# Design review: an antibody Fv against a DNA polymerase beta-like region from Bacillota

The target was a DNA polymerase beta-like region from Bacillota, and the sequence used may be only one domain of it. The binder was an antibody Fv, with a heavy chain (H:) and a light chain (L:). Everything below, structures and outcomes alike, was computed by a structure prediction model, and none of it has been tested at the bench.

Target sequence: MPQGPNIVTPIVQAFLSALAAQGIQVERAMLFGSWARGEAKEGSDIDLLVVSPDFSGMPAWRRWEVLGKAAAQVMEPVEALAYSPEELDLCLEREGNFVRHVLTREQTIDYVGKSSEEEARAD

Starting binder, heavy then light chain: VH: QVQLVQSGAEVKKPGSSVKVSCKASGGRFIKRLTSWVRQAPGQGLEWMGGILLVYGYENYAQKFQGRVTITADESTSTAYMELSSLRSEDTAVYYCARNLYIYFIYDLGVWGKGTTVTVSS VL: QSVLTQPPSVSAAPGQKVTISCSGSSSNFGSGSISWYQQLPGTAPKLLIYDSSKRASGIPDRFSGSKSGTSATLGITGLQTGDEADYYCGTLDKSENYALVFGGGTKLTVL

The two are predicted to dock like this:
Amino acid sequence: MPQGPNIVTPIVQAFLSALAAQGIQVERAMLFGSWARGEAKEGSDIDLLVVSPDFSGMPAWRRWEVLGKAAAQVMEPVEALAYSPEELDLCLEREGNFVRHVLTREQTIDYVGKSSEEEARAD
Amino acid sequence: QVQLVQSGAEVKKPGSSVKVSCKASGGRFIKRLTSWVRQAPGQGLEWMGGILLVYGYENYAQKFQGRVTITADESTSTAYMELSSLRSEDTAVYYCARNLYIYFIYDLGVWGKGTTVTVSS
Amino acid sequence: QSVLTQPPSVSAAPGQKVTISCSGSSSNFGSGSISWYQQLPGTAPKLLIYDSSKRASGIPDRFSGSKSGTSATLGITGLQTGDEADYYCGTLDKSENYALVFGGGTKLTVL
């Protein structure tokens, strides 16, 4: 039976708290993939795109360490991508870019806060 | 089950180049670091470099800087390693490998069977 | 010489325990995670341990890993003749712009 995004909301919130405990102040946390579409099954990966200026200048391997520590704390299959706001802007300028595809073509749910106009535009 | 299928054995002359391919079966190609690791006969493992498409990330071991180029094609789920200016000491088995666990990008849990490259005159 | 130092060989009888060490410096080892690989003769390496102490999927619990400071240890209990292989540790080397580096390898002989 497919499951909706409300089931993973507590998990996403715990994950963001685990990032905050590491000093990462997330500005956007966008759920995408099967959970956002309401098509997930039990055990489906929780696909998340997190944006924070605290990732600026951080090498990719250090981002994976930060994300992995947070995921281990919540003990759920959170698959997060970490970008700075500047990096996100660059992704949006490039056709065929995966992050651009997610933000412009997929259904997303932002857990931290942006206006409804931005969510509707991403649809 | 993720598998990495590599191109076949190569025999090359000194001074030439070789390009080895590594095709991944299964998803998440752009979210995983694809690494190239070589092993000369009777020797240990040497990491040459890797590519992680989702971040546009590449890194190379200093020993191979300037001689190795790693590329990837998302549409075919295929990574490539090209080594130029070949010498006899480049004779080795060349493995592609990929992280299995998403946040442990340098913990290589999936390996190809290897491609033997022989450099001789 | 390799940045990570492993003994060139170790041996033990079937049923016994063996440990394989991997030593580095604070500049290449520090707070970084260690991985361990098994390479059976004529085959590609196989991941045994990731993140210093976690077993990869399908690896039996007689394999264990630990790290303390600039030293890491792979432990193998209940040795079997099929464990005869080369074993490599690996880590990100801070002094090499976070390139992956491997130890020189340890040949395990099961007598």

Residues are numbered sequentially along each chain, not by an antibody scheme.

In the starting model the heavy chain did most of the work. In CDR-H1, H:Arg28 and H:Lys31 formed salt bridges with acidic target residues: both with Glu79, H:Arg28 also with Asp45, and H:Lys31 also with Asp47. H:Ile30 and H:Lys31 packed against the target's Phe98. In CDR-H2, H:Leu52 and H:Tyr55 lay on the target's Trp64, H:Tyr57 met Ala60, and H:Val54 packed on Leu81 while its backbone hydrogen-bonded to Tyr83. In CDR-H3, H:Tyr103 packed on Trp64, Leu67, Gly68 and Ala71, and its side chain hydrogen-bonded to the backbone of Val78 and Ala80. The light chain added L:Leu92 and L:Tyr98, both against the target's Trp61.

## 1. H:Y103W

Judged against the running best, here the starting design, the H:Y103W variant's hold on the target was predicted to be far looser. H:Tyr103, in CDR-H3, had combined packing with two hydrogen bonds to the target's backbone. H:Trp103 kept all the packing and added Glu79, but both hydrogen bonds were gone, as was L:Leu92's contact with Trp61. The likely reason is that extra aromatic surface did not make up for the lost polar contacts. The starting design stayed the running best.

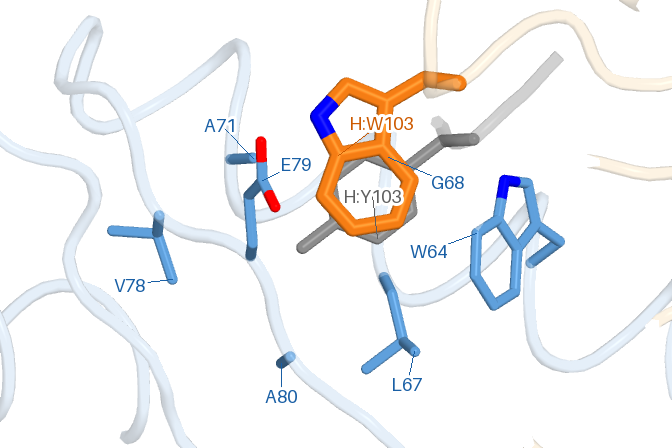
Close-up of H:Y103W, with the old side chain in gray, the new one in orange and the target's Trp64, Leu67, Gly68, Ala71, Val78, Glu79 and Ala80 in blue. Here and below, any dashes link polar atoms that lie close in one sampled model; some don't hold up in repeat predictions, and the text doesn't count them.

## 2. H:Y57K with H:I105V

Here's the takeaway for H:Y57K with H:I105V: binding was predicted to deteriorate sharply. H:Tyr57, in CDR-H2, had packed on the target's Ala60, whereas H:Lys57 made only marginal contact with Trp61. In CDR-H3, H:Val105 kept Ile105's packing on Trp64 and also reached Trp61. The whole binding pose shifted, so the contacts cannot be compared one for one, and the pair does not show which substitution did the damage. Neither was carried forward.

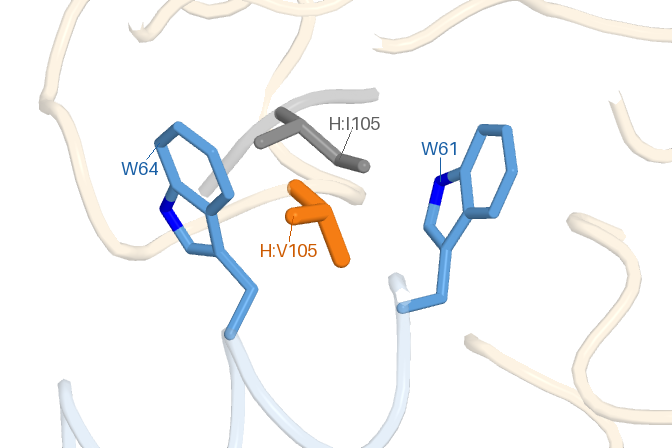
Close-up of H:I105V, with the target's Trp61 and Trp64.

## 3. H:L52I

Annotation for H:L52I: predicted to be affinity-reducing, plainly though not drastically. H:Leu52, in CDR-H2, had packed on the target's Trp64, and H:Ile52 did the same. The one recorded loss was nearby, where H:Lys31 no longer packed on Phe98. Leucine and isoleucine are equally greasy and differ in shape, so fit may have mattered, but the contacts do not settle it. Leucine was retained.

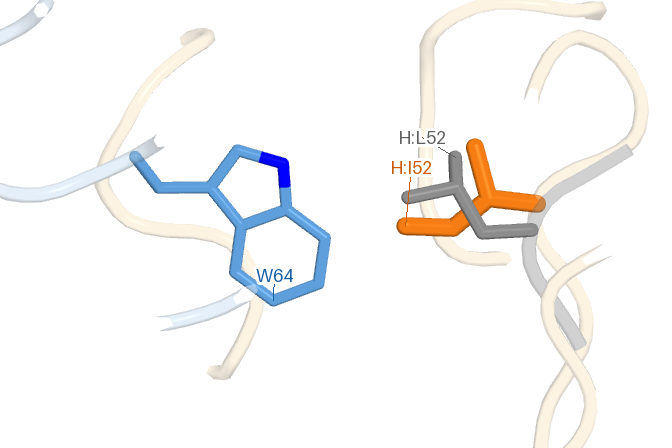
Close-up of H:L52I, with the target's Trp64.

## 4. H:Y55W with H:Y103W

Carrying H:Y55W and H:Y103W, the binder was, in relation to the running best, predicted to be severely impaired in binding. The model could not place this candidate reliably on the target, so there are no new contacts to interpret. At stake were two tyrosines whose side chains both hydrogen-bonded to target backbone: H:Tyr55 to Ala82, and H:Tyr103 to Val78 and Ala80. H:Y103W had already done badly alone, which leaves the share due to H:Y55W unknown. The running best was unchanged.

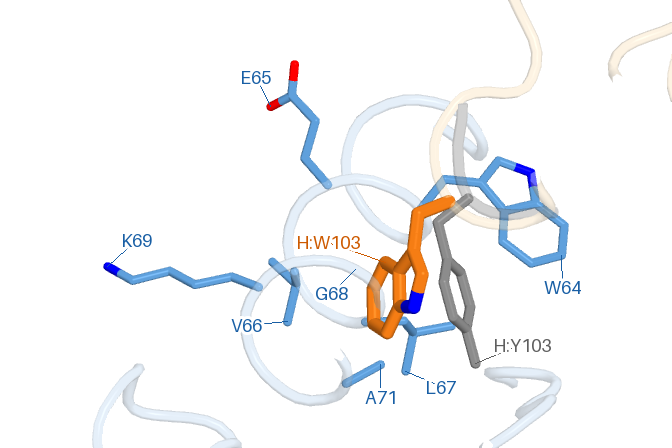
Close-up of H:Y103W from the double variant, laid onto the earlier design's pose, with the target's Trp64, Glu65, Val66, Leu67, Gly68, Lys69 and Ala71.

## 5. H:R28Q

According to the structural model, H:R28Q left binding to the target about unaffected. H:Arg28, in CDR-H1, had formed salt bridges with the target's Asp45 and Glu79. The uncharged H:Gln28 reached the same two residues through hydrogen bonds, while H:Lys31 lost its packing on Leu81. Keeping a polar link to both acids may explain why so little changed. The substitution was not adopted.

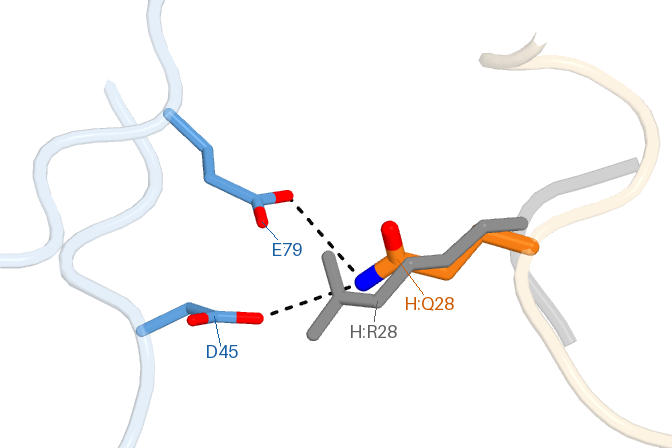
Close-up of H:R28Q, with the target's Asp45 and Glu79.

## 6. H:K31F

Judged against the running best, the H:K31F variant's hold on the target was predicted to be firmer. H:Lys31, in CDR-H1, had bridged to the target's Asp47 and Glu79 while its carbon chain lay on Leu81 and Phe98. H:Phe31 gave up both salt bridges and kept both packing contacts. A plausible reading is that an aromatic ring suits this greasy patch better than a charged chain does, and that H:Arg28 still served the acidic side. This candidate became the running best, so H:Phe31 was carried forward.

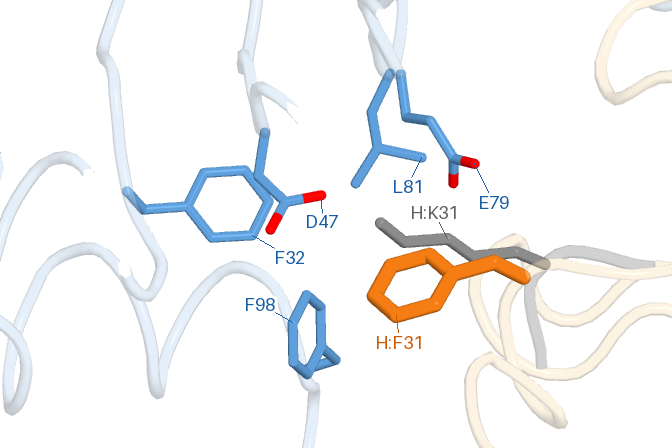
Close-up of H:K31F, with the target's Phe32, Asp47, Glu79, Leu81 and Phe98.

## 7. H:I105P

Here's the takeaway for H:I105P, made on the H:Phe31 design: binding was predicted to improve. H:Ile105, in CDR-H3, had packed on the target's Trp64, and the smaller H:Pro105 still did. Its neighbor H:Tyr106 now packed on Trp64 as well. That second aromatic contact may account for the gain. H:Pro105 joined H:Phe31 in the new running best.

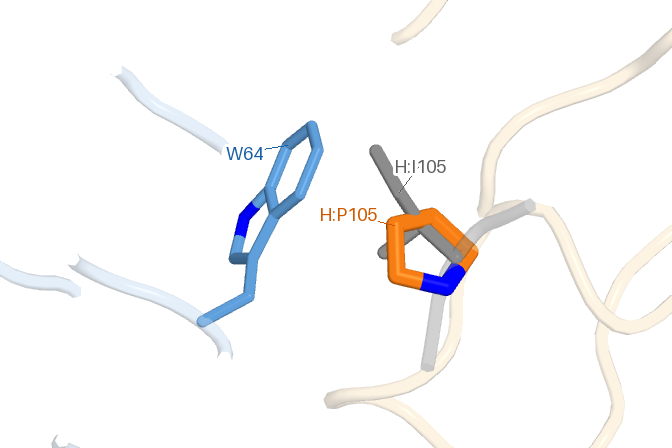
Close-up of H:I105P, with the target's Trp64.

## 8. L:G32A

Annotation for L:G32A: predicted to be about affinity-neutral. L:Gly32, in CDR-L1, had no steady contact with the target, and neither did L:Ala32. Adding one methyl group away from the interface would be expected to matter little. The running best kept its glycine.

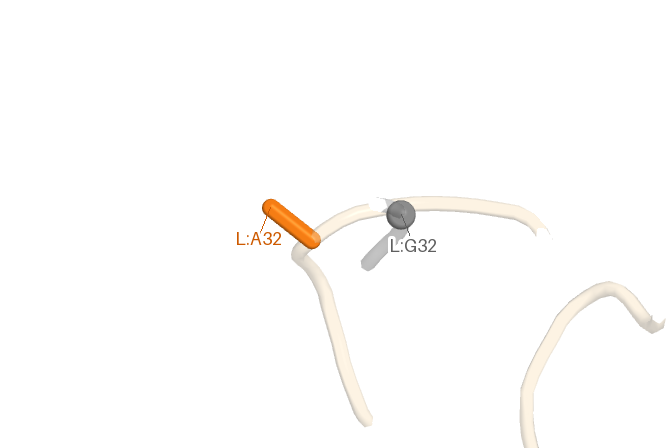
Close-up of L:G32A, where no target residue lies close enough to be drawn.

## 9. H:Y103R

Carrying H:Y103R, the binder was, in relation to the running best, predicted to be badly impaired in binding. In that design H:Tyr103 packed on the target's Leu67, Gly68 and Ala71 and hydrogen-bonded to the backbone of Val78 and Ala80. H:Arg103 kept only Gly68 and Ala71. A long charged chain probably suits this mostly nonpolar site poorly, and it restored neither hydrogen bond. Tyrosine stayed.

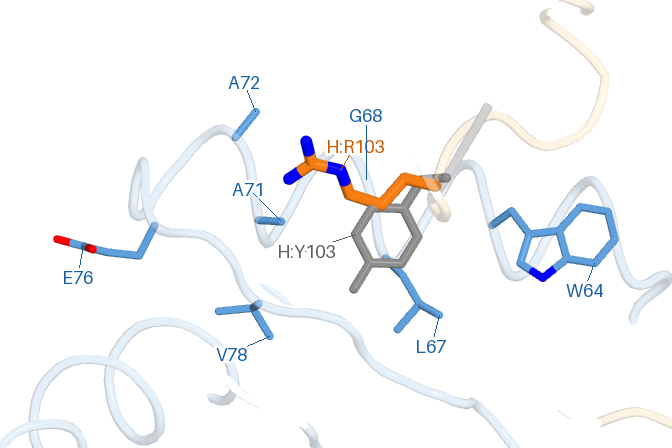
Close-up of H:Y103R, with the target's Trp64, Leu67, Gly68, Ala71, Ala72, Glu76 and Val78.

## 10. H:Y57R

According to the structural model, H:Y57R greatly decreased binding to the target. In the running best, H:Tyr57 packed on the target's Trp64. H:Arg57 made only a glancing approach to Glu87. Some neighbors gained contacts: H:Phe31 reached the target's Phe32, and H:Tyr55 reached Trp64 and Ala82. Others lost them, with H:Tyr55 leaving Leu81 and H:Tyr106 leaving Trp64. The simplest inference is that the aromatic contact with Trp64 was worth more than a charge with no firm partner. The substitution was dropped.

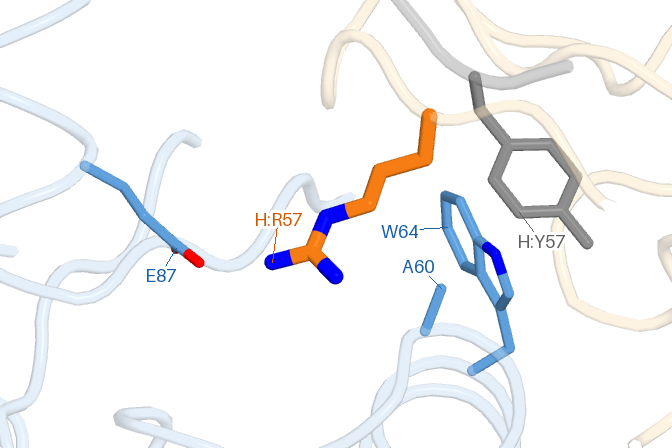
Close-up of H:Y57R, with the target's Ala60, Trp64 and Glu87.

## 11. H:L53P with H:G56E

Judged against the running best, the variant with H:L53P and H:G56E was predicted to have a firmer hold on the target. Both positions are in CDR-H2, and neither had touched the target steadily before. H:Pro53 still did not, but H:Glu56 formed a salt bridge with the target's Arg94. That pairing of opposite charges is the visible candidate for the gain, although the two substitutions were never separated and proline may have contributed. Both were carried into the new running best.

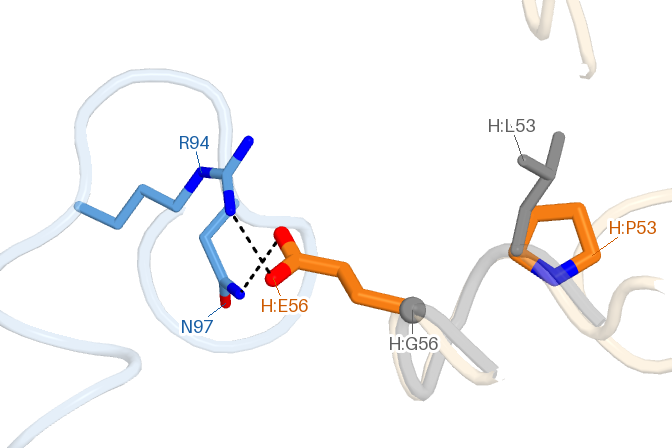
Close-up of H:G56E and H:L53P, with the target's Arg94 and Asn97.

## 12. L:E96G

Here's the takeaway for L:E96G: binding was predicted to hold about steady. L:Glu96, in CDR-L3, made no steady contact with the target, and L:Gly96 made none either. Elsewhere, L:Lys94 gained packing on Trp61 while H:Leu52 lost its packing on Trp64. Those changes may have offset each other. The running best kept L:Glu96.

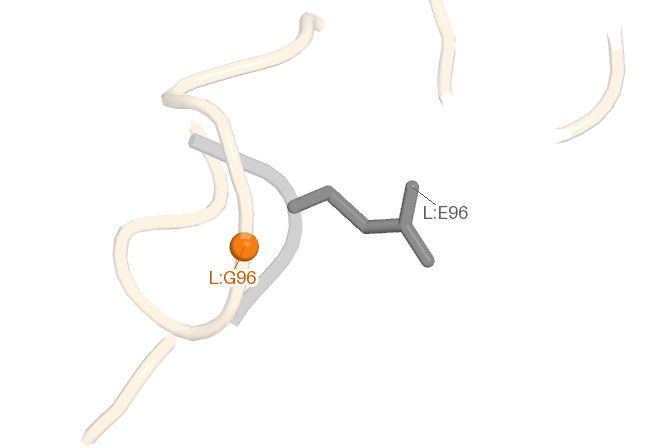
Close-up of L:E96G, where no target residue lies close enough to be drawn.

## 13. H:R32D

Annotation for H:R32D: predicted to be plainly affinity-reducing. In the running best, H:Arg32, in CDR-H1, formed a salt bridge with the target's Glu79. H:Asp32 made no steady contact, and H:Arg28 lost its packing on Asp45. Placing a negative charge near an acidic patch probably swapped attraction for repulsion. Arginine was retained.

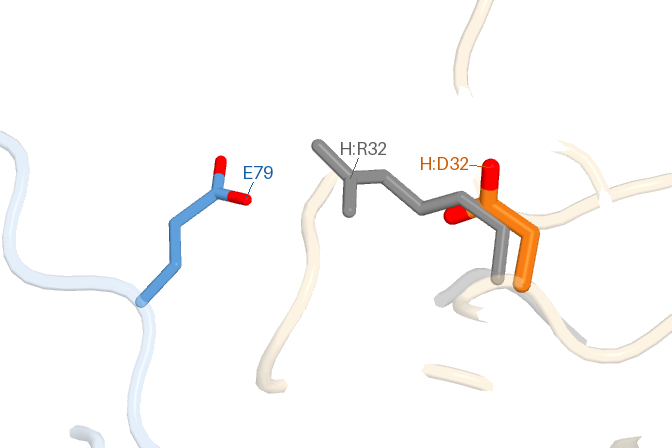
Close-up of H:R32D, with the target's Glu79.

## 14. H:Y103W, on the improved design

Carrying H:Y103W, the binder was, in relation to the running best, predicted to be heavily impaired in binding. This repeated the first candidate's substitution in a changed background. H:Trp103 still packed on the target's Gly68 and Ala71, but it lost Leu67 and both backbone hydrogen bonds. L:Ser31 also lost its packing on Trp61. As before, the missing hydrogen bonds are the likeliest cause. Tyrosine remained.

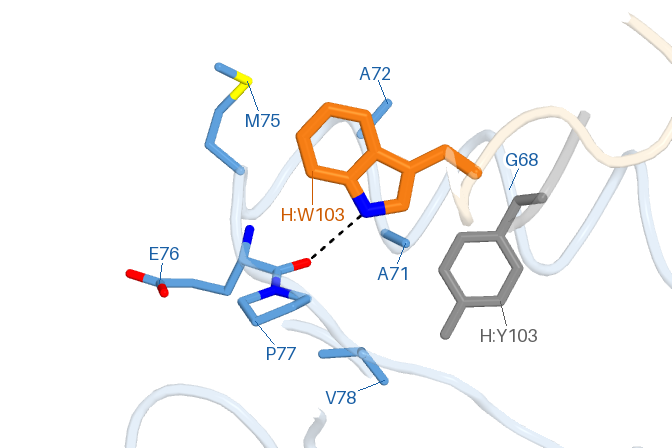
Close-up of H:Y103W, with the old binder laid onto the new pose and the target's Gly68, Ala71, Ala72, Met75, Glu76, Pro77 and Val78.

## 15. H:L52V with H:Y103F

According to the structural model, H:L52V with H:Y103F strongly decreased binding to the target. H:Val52 still packed on Trp64. H:Phe103 kept Leu67, Gly68 and Ala71 and added packing on Val78, Glu79 and Ala80, yet it lost both backbone hydrogen bonds. L:Ser31 again came away from Trp61. Phenylalanine is tyrosine without the hydroxyl, so the result hints that this group matters, though H:L52V may share the blame. Neither substitution was kept.

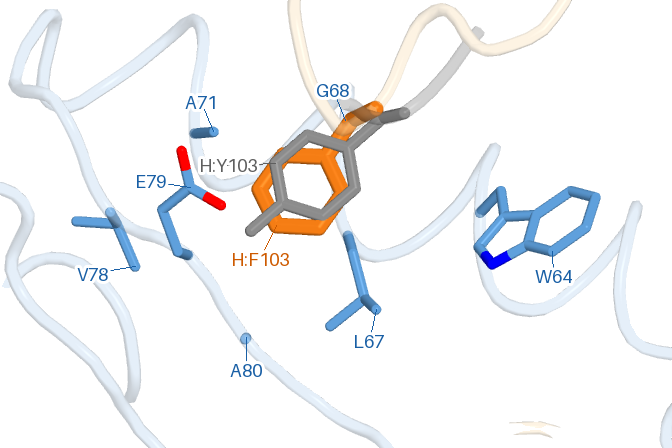
Close-up of H:Y103F, with the target's Trp64, Leu67, Gly68, Ala71, Val78, Glu79 and Ala80.

## 16. H:F104T

Judged against the running best, the H:F104T variant's hold on the target was predicted to be neither clearly firmer nor clearly looser. H:Phe104, in CDR-H3, had no steady contact with the target, and H:Thr104 had none either. L:Ser31 lost its packing on Trp61 here too, which suggests that this contact counts for little by itself. Phenylalanine stayed in place.

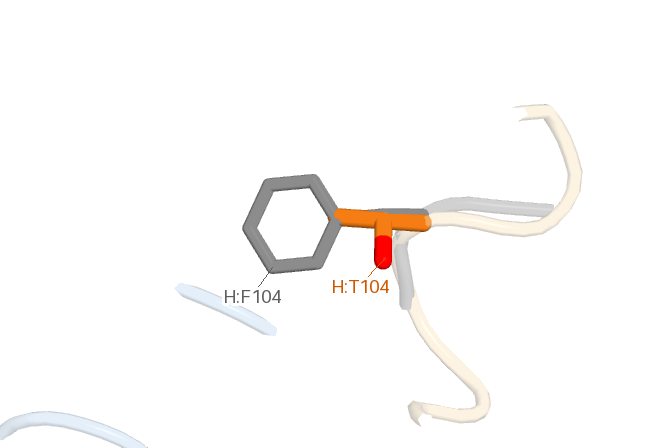
Close-up of H:F104T, where no target residue lies close enough to be drawn.

## 17. H:R32P with H:Y55F

Here's the takeaway for H:R32P with H:Y55F: binding was predicted to deteriorate severely. H:Pro32 lost the salt bridge with the target's Glu79. H:Phe55 kept its packing on Tyr83 but lost Leu81 and the hydrogen bond to the backbone of Ala82. H:Val54 also left Phe98, and H:Tyr57 left Trp64. Both substitutions removed polar contacts, and their effects cannot be separated. Neither was carried forward.

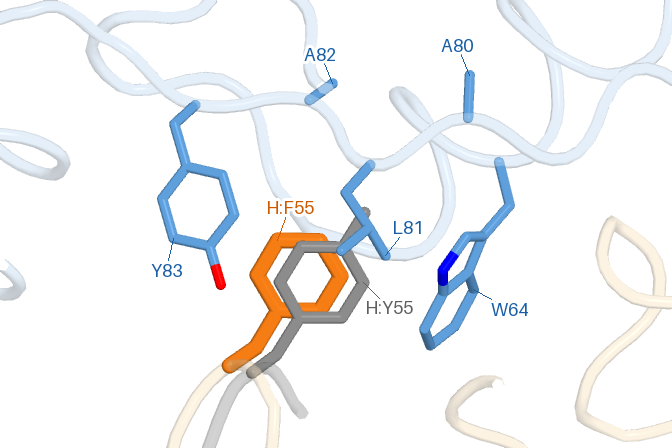
Close-up of H:Y55F, with the target's Trp64, Ala80, Leu81, Ala82 and Tyr83.

## The overall best

The best design was the one reached with H:L53P and H:G56E, which also carried H:K31F and H:I105P. It was predicted to bind far better than the starting design, and its interface was modelled with confidence.

Best binder, heavy then light chain: VH: QVQLVQSGAEVKKPGSSVKVSCKASGGRFIFRLTSWVRQAPGQGLEWMGGILPVYEYENYAQKFQGRVTITADESTSTAYMELSSLRSEDTAVYYCARNLYIYFPYDLGVWGKGTTVTVSS VL: QSVLTQPPSVSAAPGQKVTISCSGSSSNFGSGSISWYQQLPGTAPKLLIYDSSKRASGIPDRFSGSKSGTSATLGITGLQTGDEADYYCGTLDKSENYALVFGGGTKLTVL

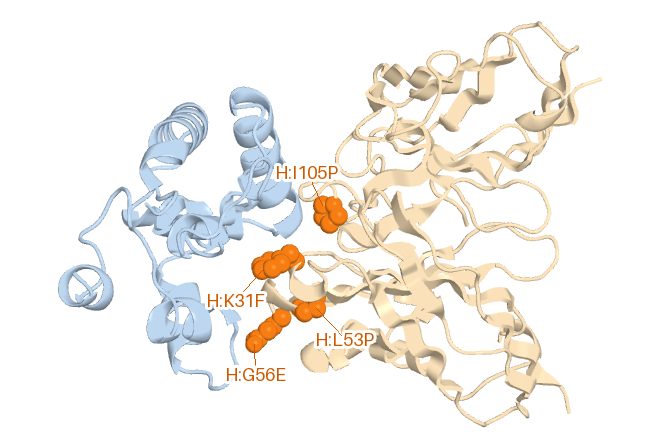
The whole final complex, with the target in pale blue, the binder in pale orange and the side chains that differ from the start as orange spheres.

## What this target wants from a binder

The predictions favor a heavy-chain-led interface built on aromatic side chains that can also hydrogen-bond. H:Tyr103 is the clearest case: tryptophan and arginine each failed badly there alone, and phenylalanine failed in a pair. Keep the tyrosine, because packing without its hydrogen bonds did not suffice. H:Tyr57 should stay aromatic against Trp64, since arginine failed there alone and lysine failed in a pair. H:Tyr55 probably deserves the same care, but it was only ever changed alongside another residue.

Around Trp64, leucine is favored at H:52 and proline at H:105. By Leu81 and Phe98, a phenylalanine at H:31 is favored over lysine. The acidic patch of Asp45, Asp47 and Glu79 calls for positive or at least polar partners: arginine at H:32 rather than aspartate, and arginine or glutamine at H:28. Near Arg94, a glutamate at H:56 looks useful, with the caveat that it arrived together with H:Pro53.

The moves to avoid are charged chains in place of the tyrosines at H:57 and H:103, negative charge facing Glu79, and trading hydrogen bonds for bulk. The single substitutions tried at L:32, L:96 and H:104, which lacked steady target contact, changed little, so the contacting heavy-chain positions look like the better place to spend effort.